# Point mutations in a nanobody designed against a Deinococcus sigma-70 region 2 protein

The target was an RNA polymerase sigma-70 region 2 domain-containing protein from Deinococcus.

Target sequence: MSIVSHVELGADAPLDVHAALLHDMVASKGSDMTACIQTFHRLLFALAARYPFPDPEEAVYLALSDIRHCCPGWTSSRLPAKVWVLAVAKRRFDQVARVNPSDERC

Starting nanobody (VHH), numbered sequentially along the chain: QVQLQESGGGLVQAGGSLRLSCVASGRDFSSDVMVWFRQAPGKERKFVAAILGGDLQYAESVKGRFTISRDNAKNTVHLQMNSLKPEDTAVYYCHSYDYGTMKNYWGKGTQVTVSS

Predicted starting complex, target first:
């Protein structure tokens, strides 16, 4: 799977399944992880592969947990859903890998 | 204090090219998502392009025409805009979102005007 870009839905049906998921998660206050995992799992493992993690599955789990808990912040960010998800995951992966952790959470 | 400063805007004929730059200062941006937005008169700001590490994302309306790139050594992000159209006319903003503090950082914007 390429991280660089993904084909979106066609011109007359621009349903952003990533945005639809985040919208539902915001509405449910992050109560259901299953759809989040199914939708973002491959994307997050592709990003995690850029890090020297001894346990990339644990790092991805932490990132998914952050996405679940921080999803209300997606609306204020004004970012496309996929971009926001990757940004949250990158922040977590940087913290796990080697960067002095931020003391602040969402 | 975080500062983002855009440059490179101007007036260009349809079909022409411009290259925008955004210089960031006040902290290390090498791990940030850096984003270009644009705002046409009377409209809300719309996403144009983002760069996160090696991942590049584009609005559908600019795919194949615009290229985002980053020079971490200079703390600079670029937007190469080719095959410009009148509908690309807007103020272009450099943006960074700090996920730790949930703060949005915006540059002052640079005007791009594409004449037909």
């Amino acid at each position: 799977m390429s991280i660089v870009s993904h084909v979106e839905l066609g011109a007359d049906a621009p349903l952003d399944v990533h945005a639809a998921l985040l919208h539902d998660m915001v509405a449910s206050k992050g109560s259901d992880m299953t759809a989040c995992i199914q939708t973002f799992h491959r994307l997050l493992f592709a990003l995690a592969a850029r890090y020297p993690f001894p346990d990339p599955e644990e790092a991805v789990y932490l990132a998914l947990s952050d996405i679940r808990h921080c999803c209300p912040g997606w609306t204020s960010s004004r970012l496309p859903a996929k971009v926001w998800v990757l940004a949250v995951a990158k922040r977590r992966f940087d913290q796990v890998a080697r960067v002095n952790p931020s003391d602040e959470r969402c | 204090q975080v500062q983002l400063q855009e440059s490179g805007g101007g007036l260009v004929q349809a079909g022409g090219s411009l290259r925008l730059s955004c210089v960031a200062s006040g902290r290390d941006f090498s791990s940030d998502v850096m984003v270009w937005f644009r705002q046409a008169p009377g409209k809300e700001r719309k996403f144009v392009a983002a760069i996160l590490g090696g991942d590049l994302q584009y609005a559908e309306s600019v795919k194949g025409r615009f290229t985002i790139s980053r020079d971490n050594a200079k703390n600079t992000v670029h937007l190469q805009m080719n095959s410009l159209k009148p509908e690309d006319t807007a103020v272009y903003y450099c943006h960074s979102y700090d996920y730790g503090t949930m703060k949005n950082y915006w540059g002052k914007g640079t005007q791009v005007t594409v004449s037909s």

All structures and outcomes reported here were predicted by computation, and none was measured.

## L56Y

The L56Y change was predicted to be neutral for binding relative to the starting design, which served as the initial reference. Neither leucine nor the larger tyrosine at this CDR2 position made a stable contact with the target, and L56 was retained.

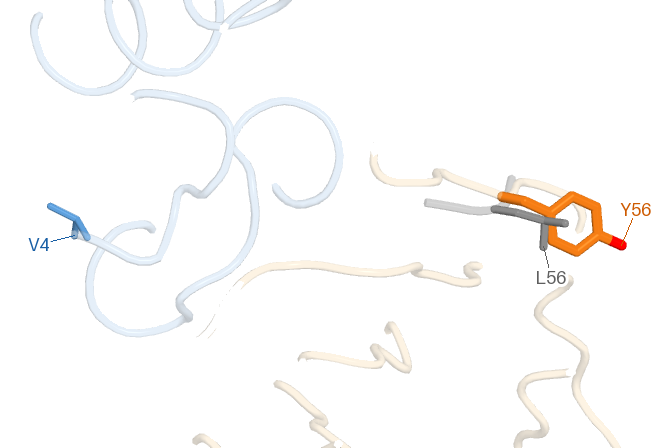
L56Y near target V4, with the old side chain in gray, the new one in orange and the target residue in blue. Here and below, any dashes link polar atoms that lie close in one sampled model; the text follows the consensus of the predictions, so the two can differ.

## G54D

Variant G54D behaved in the prediction as a binder equivalent to the reference. Aspartate in CDR2 could in principle pair with target R50, but it only grazed that residue, as glycine had. Binder Q57 lost its contact with target K82, and the mutation was not kept.

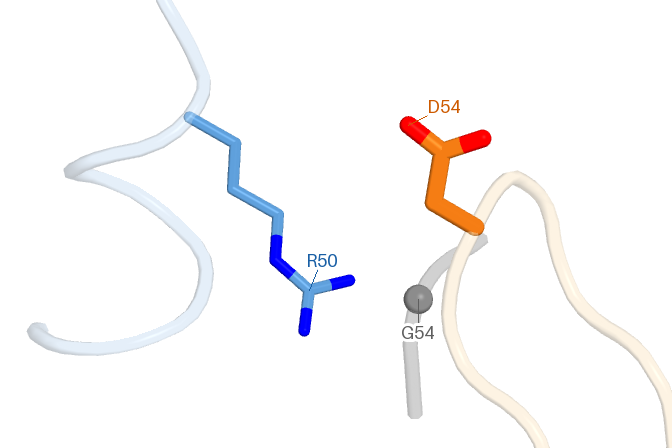
G54D beside target R50.

## S31E

S31E, compared with the reference, was predicted to preserve affinity. In CDR1, the serine's hydrogen bond to target D94 gave way to a marginal contact between glutamate and target R98. The pose shifted and binder Y97 gained packing against target W84, which may have offset the loss. Serine was retained.

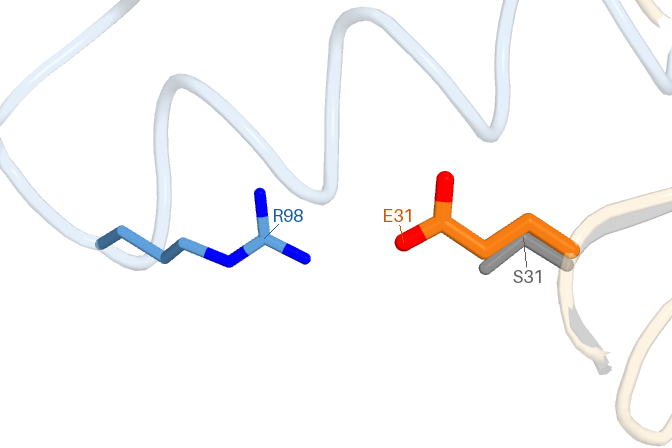
S31E near target R98, with the previous binder superimposed on the new pose.

## Y99Q

The predicted affinity of the Y99Q variant came out ahead of the reference. The CDR3 tyrosine had lain against target W84, A87, V88 and R91, with a backbone hydrogen bond to R91. Glutamine kept only the packing with V88 and R91.

The binder settled into a different pose, in which its Y97 both packed against and hydrogen-bonded to target W84. Contacts from binder Q57 to target K82 and from binder M102 to target C106 were lost. Removing the bulky ring may have given Y97 better access to the tryptophan. Y99Q was carried forward in the new reference.

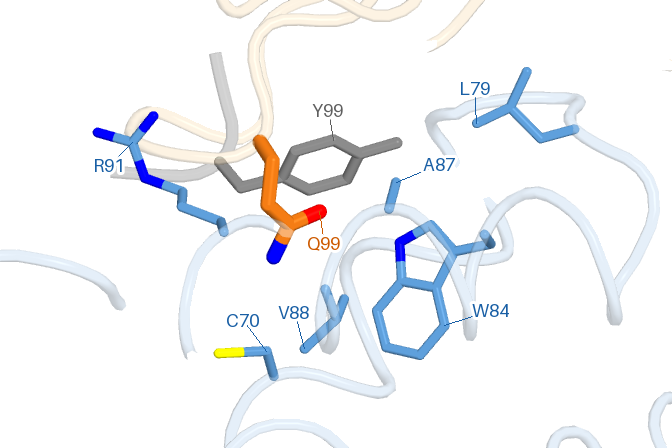
Y99Q with target C70, L79, W84, A87, V88 and R91.

## Y97R

Once Y97R was introduced, the nanobody became a weaker predicted binder. The CDR3 tyrosine had rested against target S77, L79 and W84 and hydrogen-bonded to W84. The variant could not be placed reliably on the target, so its contacts were unknown. A flexible, charged side chain was plausibly a poor substitute for a ring on this largely nonpolar patch. Y97 was retained.

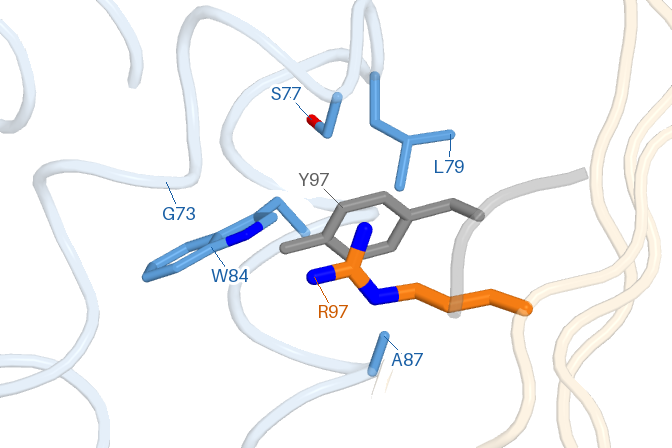
Y97R with target G73, S77, L79, W84 and A87.

## Y58W

Y58W, when placed in the reference, favorably shifted predicted binding. Tyrosine at this CDR2 position had made no lasting contact, whereas tryptophan reached target V4, V83 and L86. The pose moved, separating binder Q57 from target V83 and binder Q99 from target V88. Burial of hydrophobic surface under the larger ring probably outweighed those losses. The Y58W/Y99Q design became the reference.

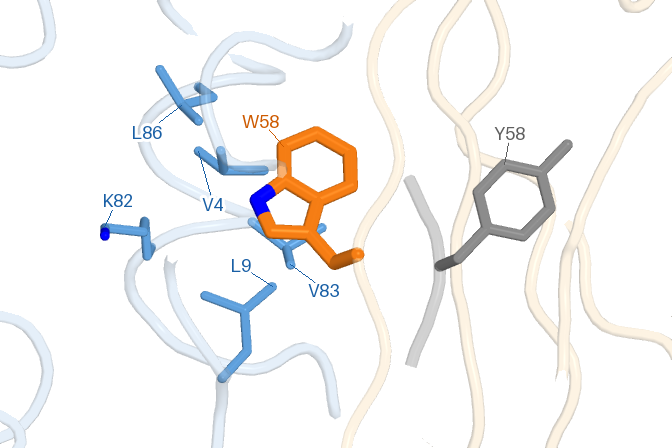
Y58W with target V4, L9, K82, V83 and L86.

## G100Y

The G100Y change was neutral for computed binding. Glycine in CDR3 had scarcely reached target R91. Tyrosine packed against it, and binder Q99 gained a backbone hydrogen bond to the same arginine. These additions brought no evident benefit, and G100 was kept.

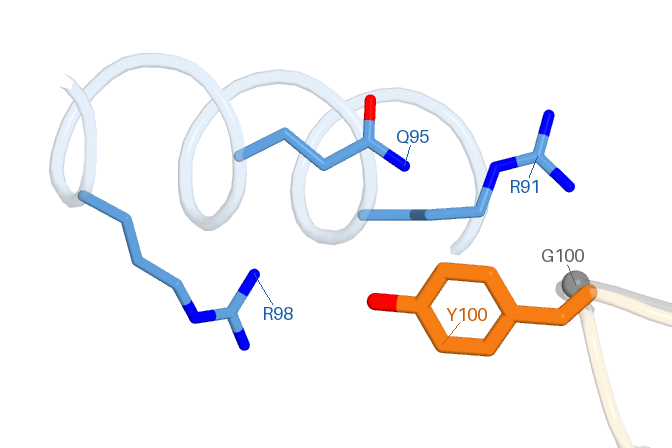
G100Y with target R91, Q95 and R98.

## Q57F

Variant Q57F was modelled as an improved binder. The CDR2 glutamine had only brushed target S2 and V4, while phenylalanine, in a shifted pose, packed against target L9, V83 and L86. These aliphatic side chains probably suited a nonpolar ring better than a polar amide. Binder W58 gave up its contact with target L86, and binder M102 gained one with target G73. The Q57F/Y58W/Y99Q design became the reference.

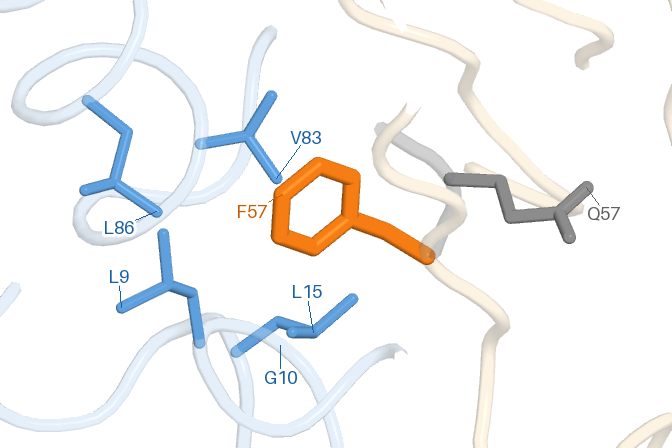
Q57F with target L9, G10, L15, V83 and L86, with the previous binder superimposed on the new pose.

## V33A

Compared with the reference, V33A was expected to preserve affinity. The CDR1 valine had packed against target L79, whereas alanine made only slight contact with target V83. As the pose shifted, binder S31 packed against target R91 and hydrogen-bonded to target D94. Binder Y97 moved its hydrogen bond from target W84 to the backbone of target G73, and binder Q99 left target A87. Gains and losses appeared to cancel, and V33 was retained.

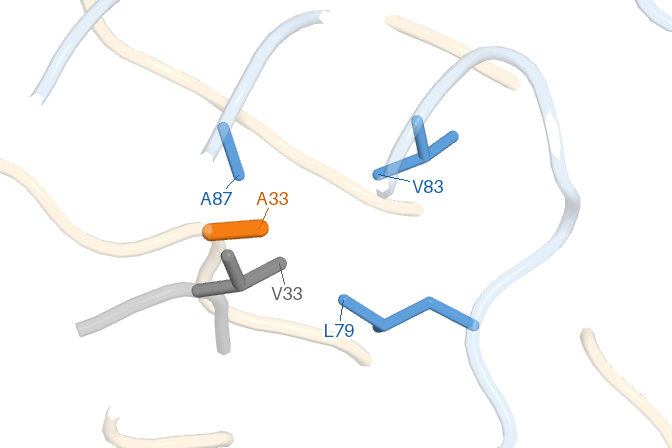
V33A with target L79, V83 and A87.

## Y97W

Set against the reference, the computed affinity of the Y97W variant came out even. Tryptophan maintained the packing with target S77, L79 and W84 and extended it to A87, but lacked the hydrogen bond to W84. The site thus appeared to accept a larger aromatic ring without rewarding it. The mutation was not adopted.

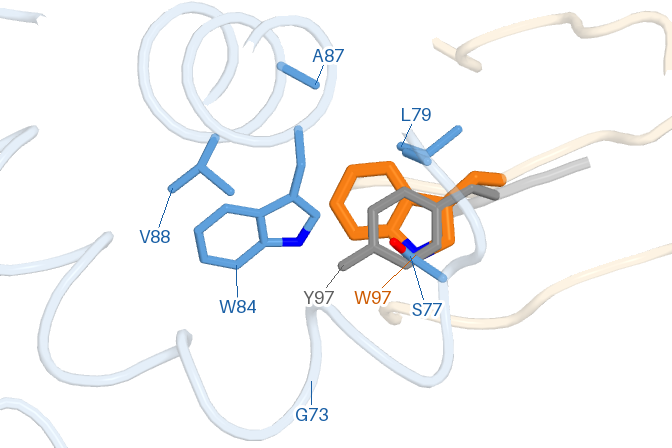
Y97W with target G73, S77, L79, W84, A87 and V88.

## Y97F

With Y97F introduced, the nanobody was predicted to bind neither more tightly nor more weakly. Phenylalanine lost the hydrogen bond to target W84 but still covered target S77, L79 and W84, and added A87. Elsewhere, binder F57 reached target V7, binder K63 formed a salt bridge with target E8, and binder M102 lost target G73. Together with Y97W, this suggested that the ring mattered more than the hydroxyl. The reference was unchanged.

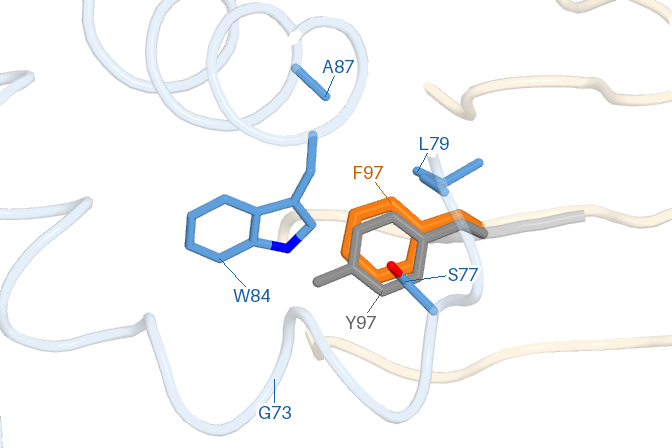
Y97F with target G73, S77, L79, W84 and A87.

## W58K

Placed in the reference, W58K left predicted binding where it was. Although tryptophan had contacted the target when first introduced, it had no persistent contact in this reference, and lysine made none either. The neighboring F57 had probably taken over its role at target V83 and L86, so the value of position 58 seemed to depend on its background. W58 was kept.

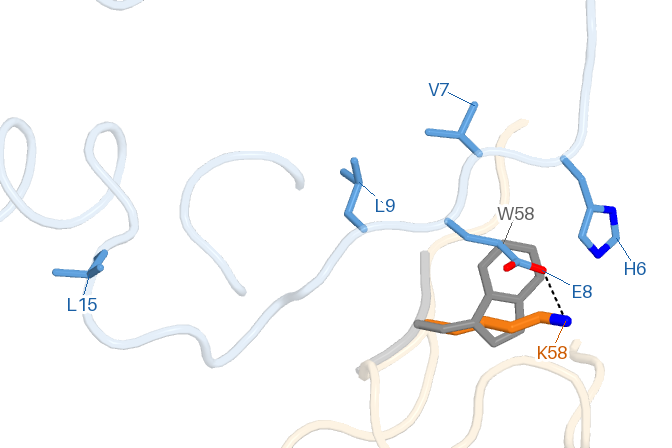
W58K with target H6, V7, E8, L9 and L15.

## L56F

The L56F change had no predicted effect on binding. Like the original leucine and the tyrosine tried earlier, phenylalanine formed no stable contact with the target. Aromatic bulk apparently offered nothing here, even directly beside binder F57, and L56 stayed.

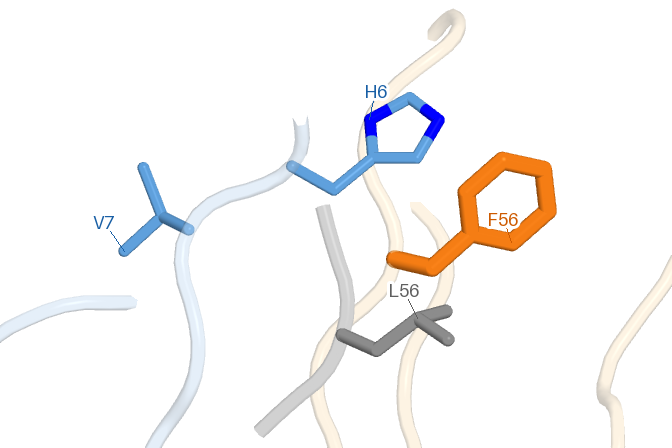
L56F near target H6 and V7.

## Q99K

Variant Q99K matched the reference in modelled binding. Lysine lay against target A87 and R91 as glutamine did in this reference. Binder V35 gained contact with target L79, and binder M102 lost target G73. A positive charge beside the arginine carried no apparent penalty, suggesting that the contact relied mainly on the side chain's methylene groups. Q99 was retained.

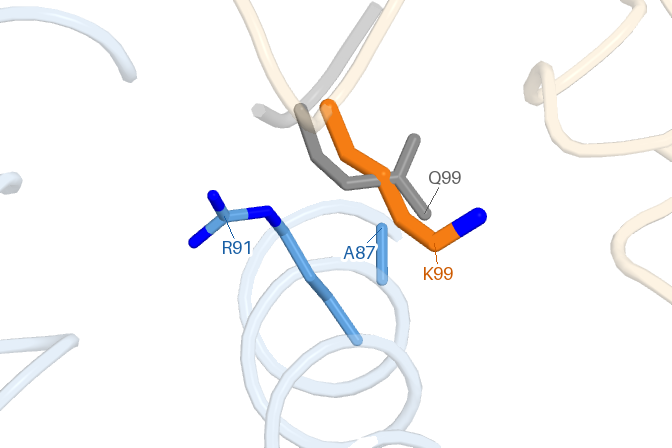
Q99K with target A87 and R91.

## Y97R in the Q57F/Y58W/Y99Q background

Y97R, compared with this later reference, was predicted to reduce affinity. Arginine hydrogen-bonded to the backbone of target G73 but reproduced neither the tyrosine's packing with target S77, L79 and W84 nor its hydrogen bond to W84.

The pose shifted, and binder H95 and N104 lost their hydrogen bonds to the backbone of target S77 and S76, respectively. Binder V33 moved from target L79 to A87, binder V35 reached target L79, and binder E44 formed a salt bridge with target R78. These gains apparently could not replace the lost CDR3 contacts, and the mutation was discarded.

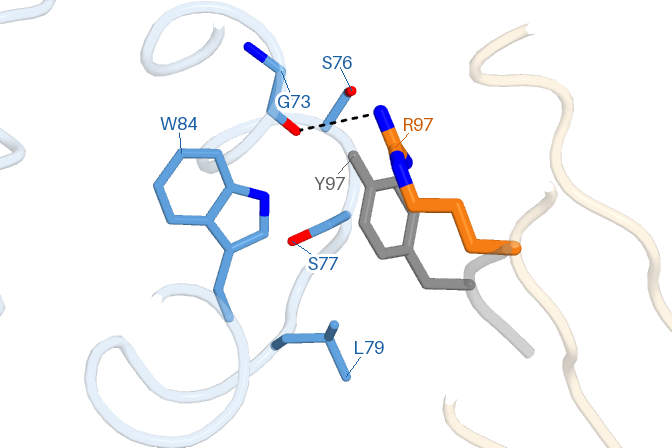
Y97R with target G73, S76, S77, L79 and W84.

## Y97T

The predicted affinity of the Y97T variant fell behind that of the reference. Threonine only skimmed target S77 and lost the tyrosine's contacts with target L79 and W84. In the altered pose, binder V33 again moved from target L79 to A87, while binder V35 and M102 met target L79 and W84, respectively. Because a small neutral residue and a long charged one were both unfavorable, loss of the aromatic ring was the likely common cause. Y97 was retained.

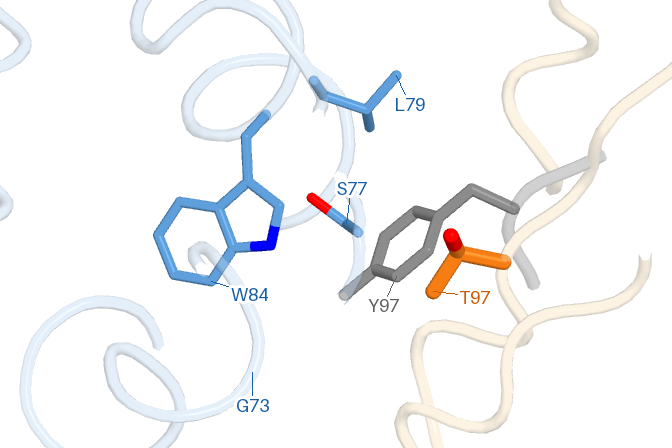
Y97T with target G73, S77, L79 and W84.

## Final design: Q57F/Y58W/Y99Q

The best design carried Q57F/Y58W/Y99Q and was predicted to bind far better than the starting nanobody, although its interface was modelled with only moderate confidence.

Final sequence: QVQLQESGGGLVQAGGSLRLSCVASGRDFSSDVMVWFRQAPGKERKFVAAILGGDLFWAESVKGRFTISRDNAKNTVHLQMNSLKPEDTAVYYCHSYDQGTMKNYWGKGTQVTVSS

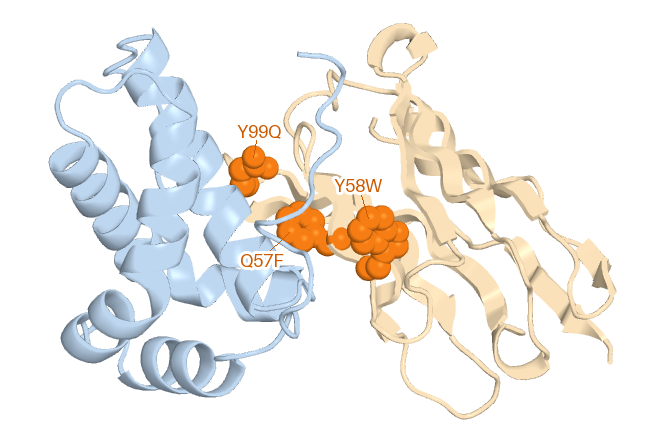
The final complex, with the target in pale blue, the binder in pale orange and the Q57F/Y58W/Y99Q side chains as orange spheres.

## What the predictions favored against this target

The predictions favored an aromatic side chain on each of two largely hydrophobic patches. Binder position 97 covered target S77, L79 and W84, where tyrosine, phenylalanine and tryptophan were comparable. Binder F57 covered target L9, V83 and L86. Tryptophan at binder position 58 helped before F57 was present but was replaceable by lysine afterward. At binder position 99, beside target A87 and R91, a flexible side chain was preferred: glutamine improved on tyrosine, and lysine matched glutamine.

Other contacts surrounded these sites, though they were not tested by mutation. Binder L52 packed against target L86, A87 and K90, and the binder's framework aromatics F37, F47 and W106 lay along the target loop at R78 and P80. Binder H95 and N104 hydrogen-bonded to the target backbone at S77 and S76, and binder D55 formed a salt bridge with target R50.

The predictions argued against replacing the ring at binder position 97 with arginine or threonine. They also gave no advantage to acidic residues at binder positions 31 and 54, alanine at 33, or added rings at 56 and 100.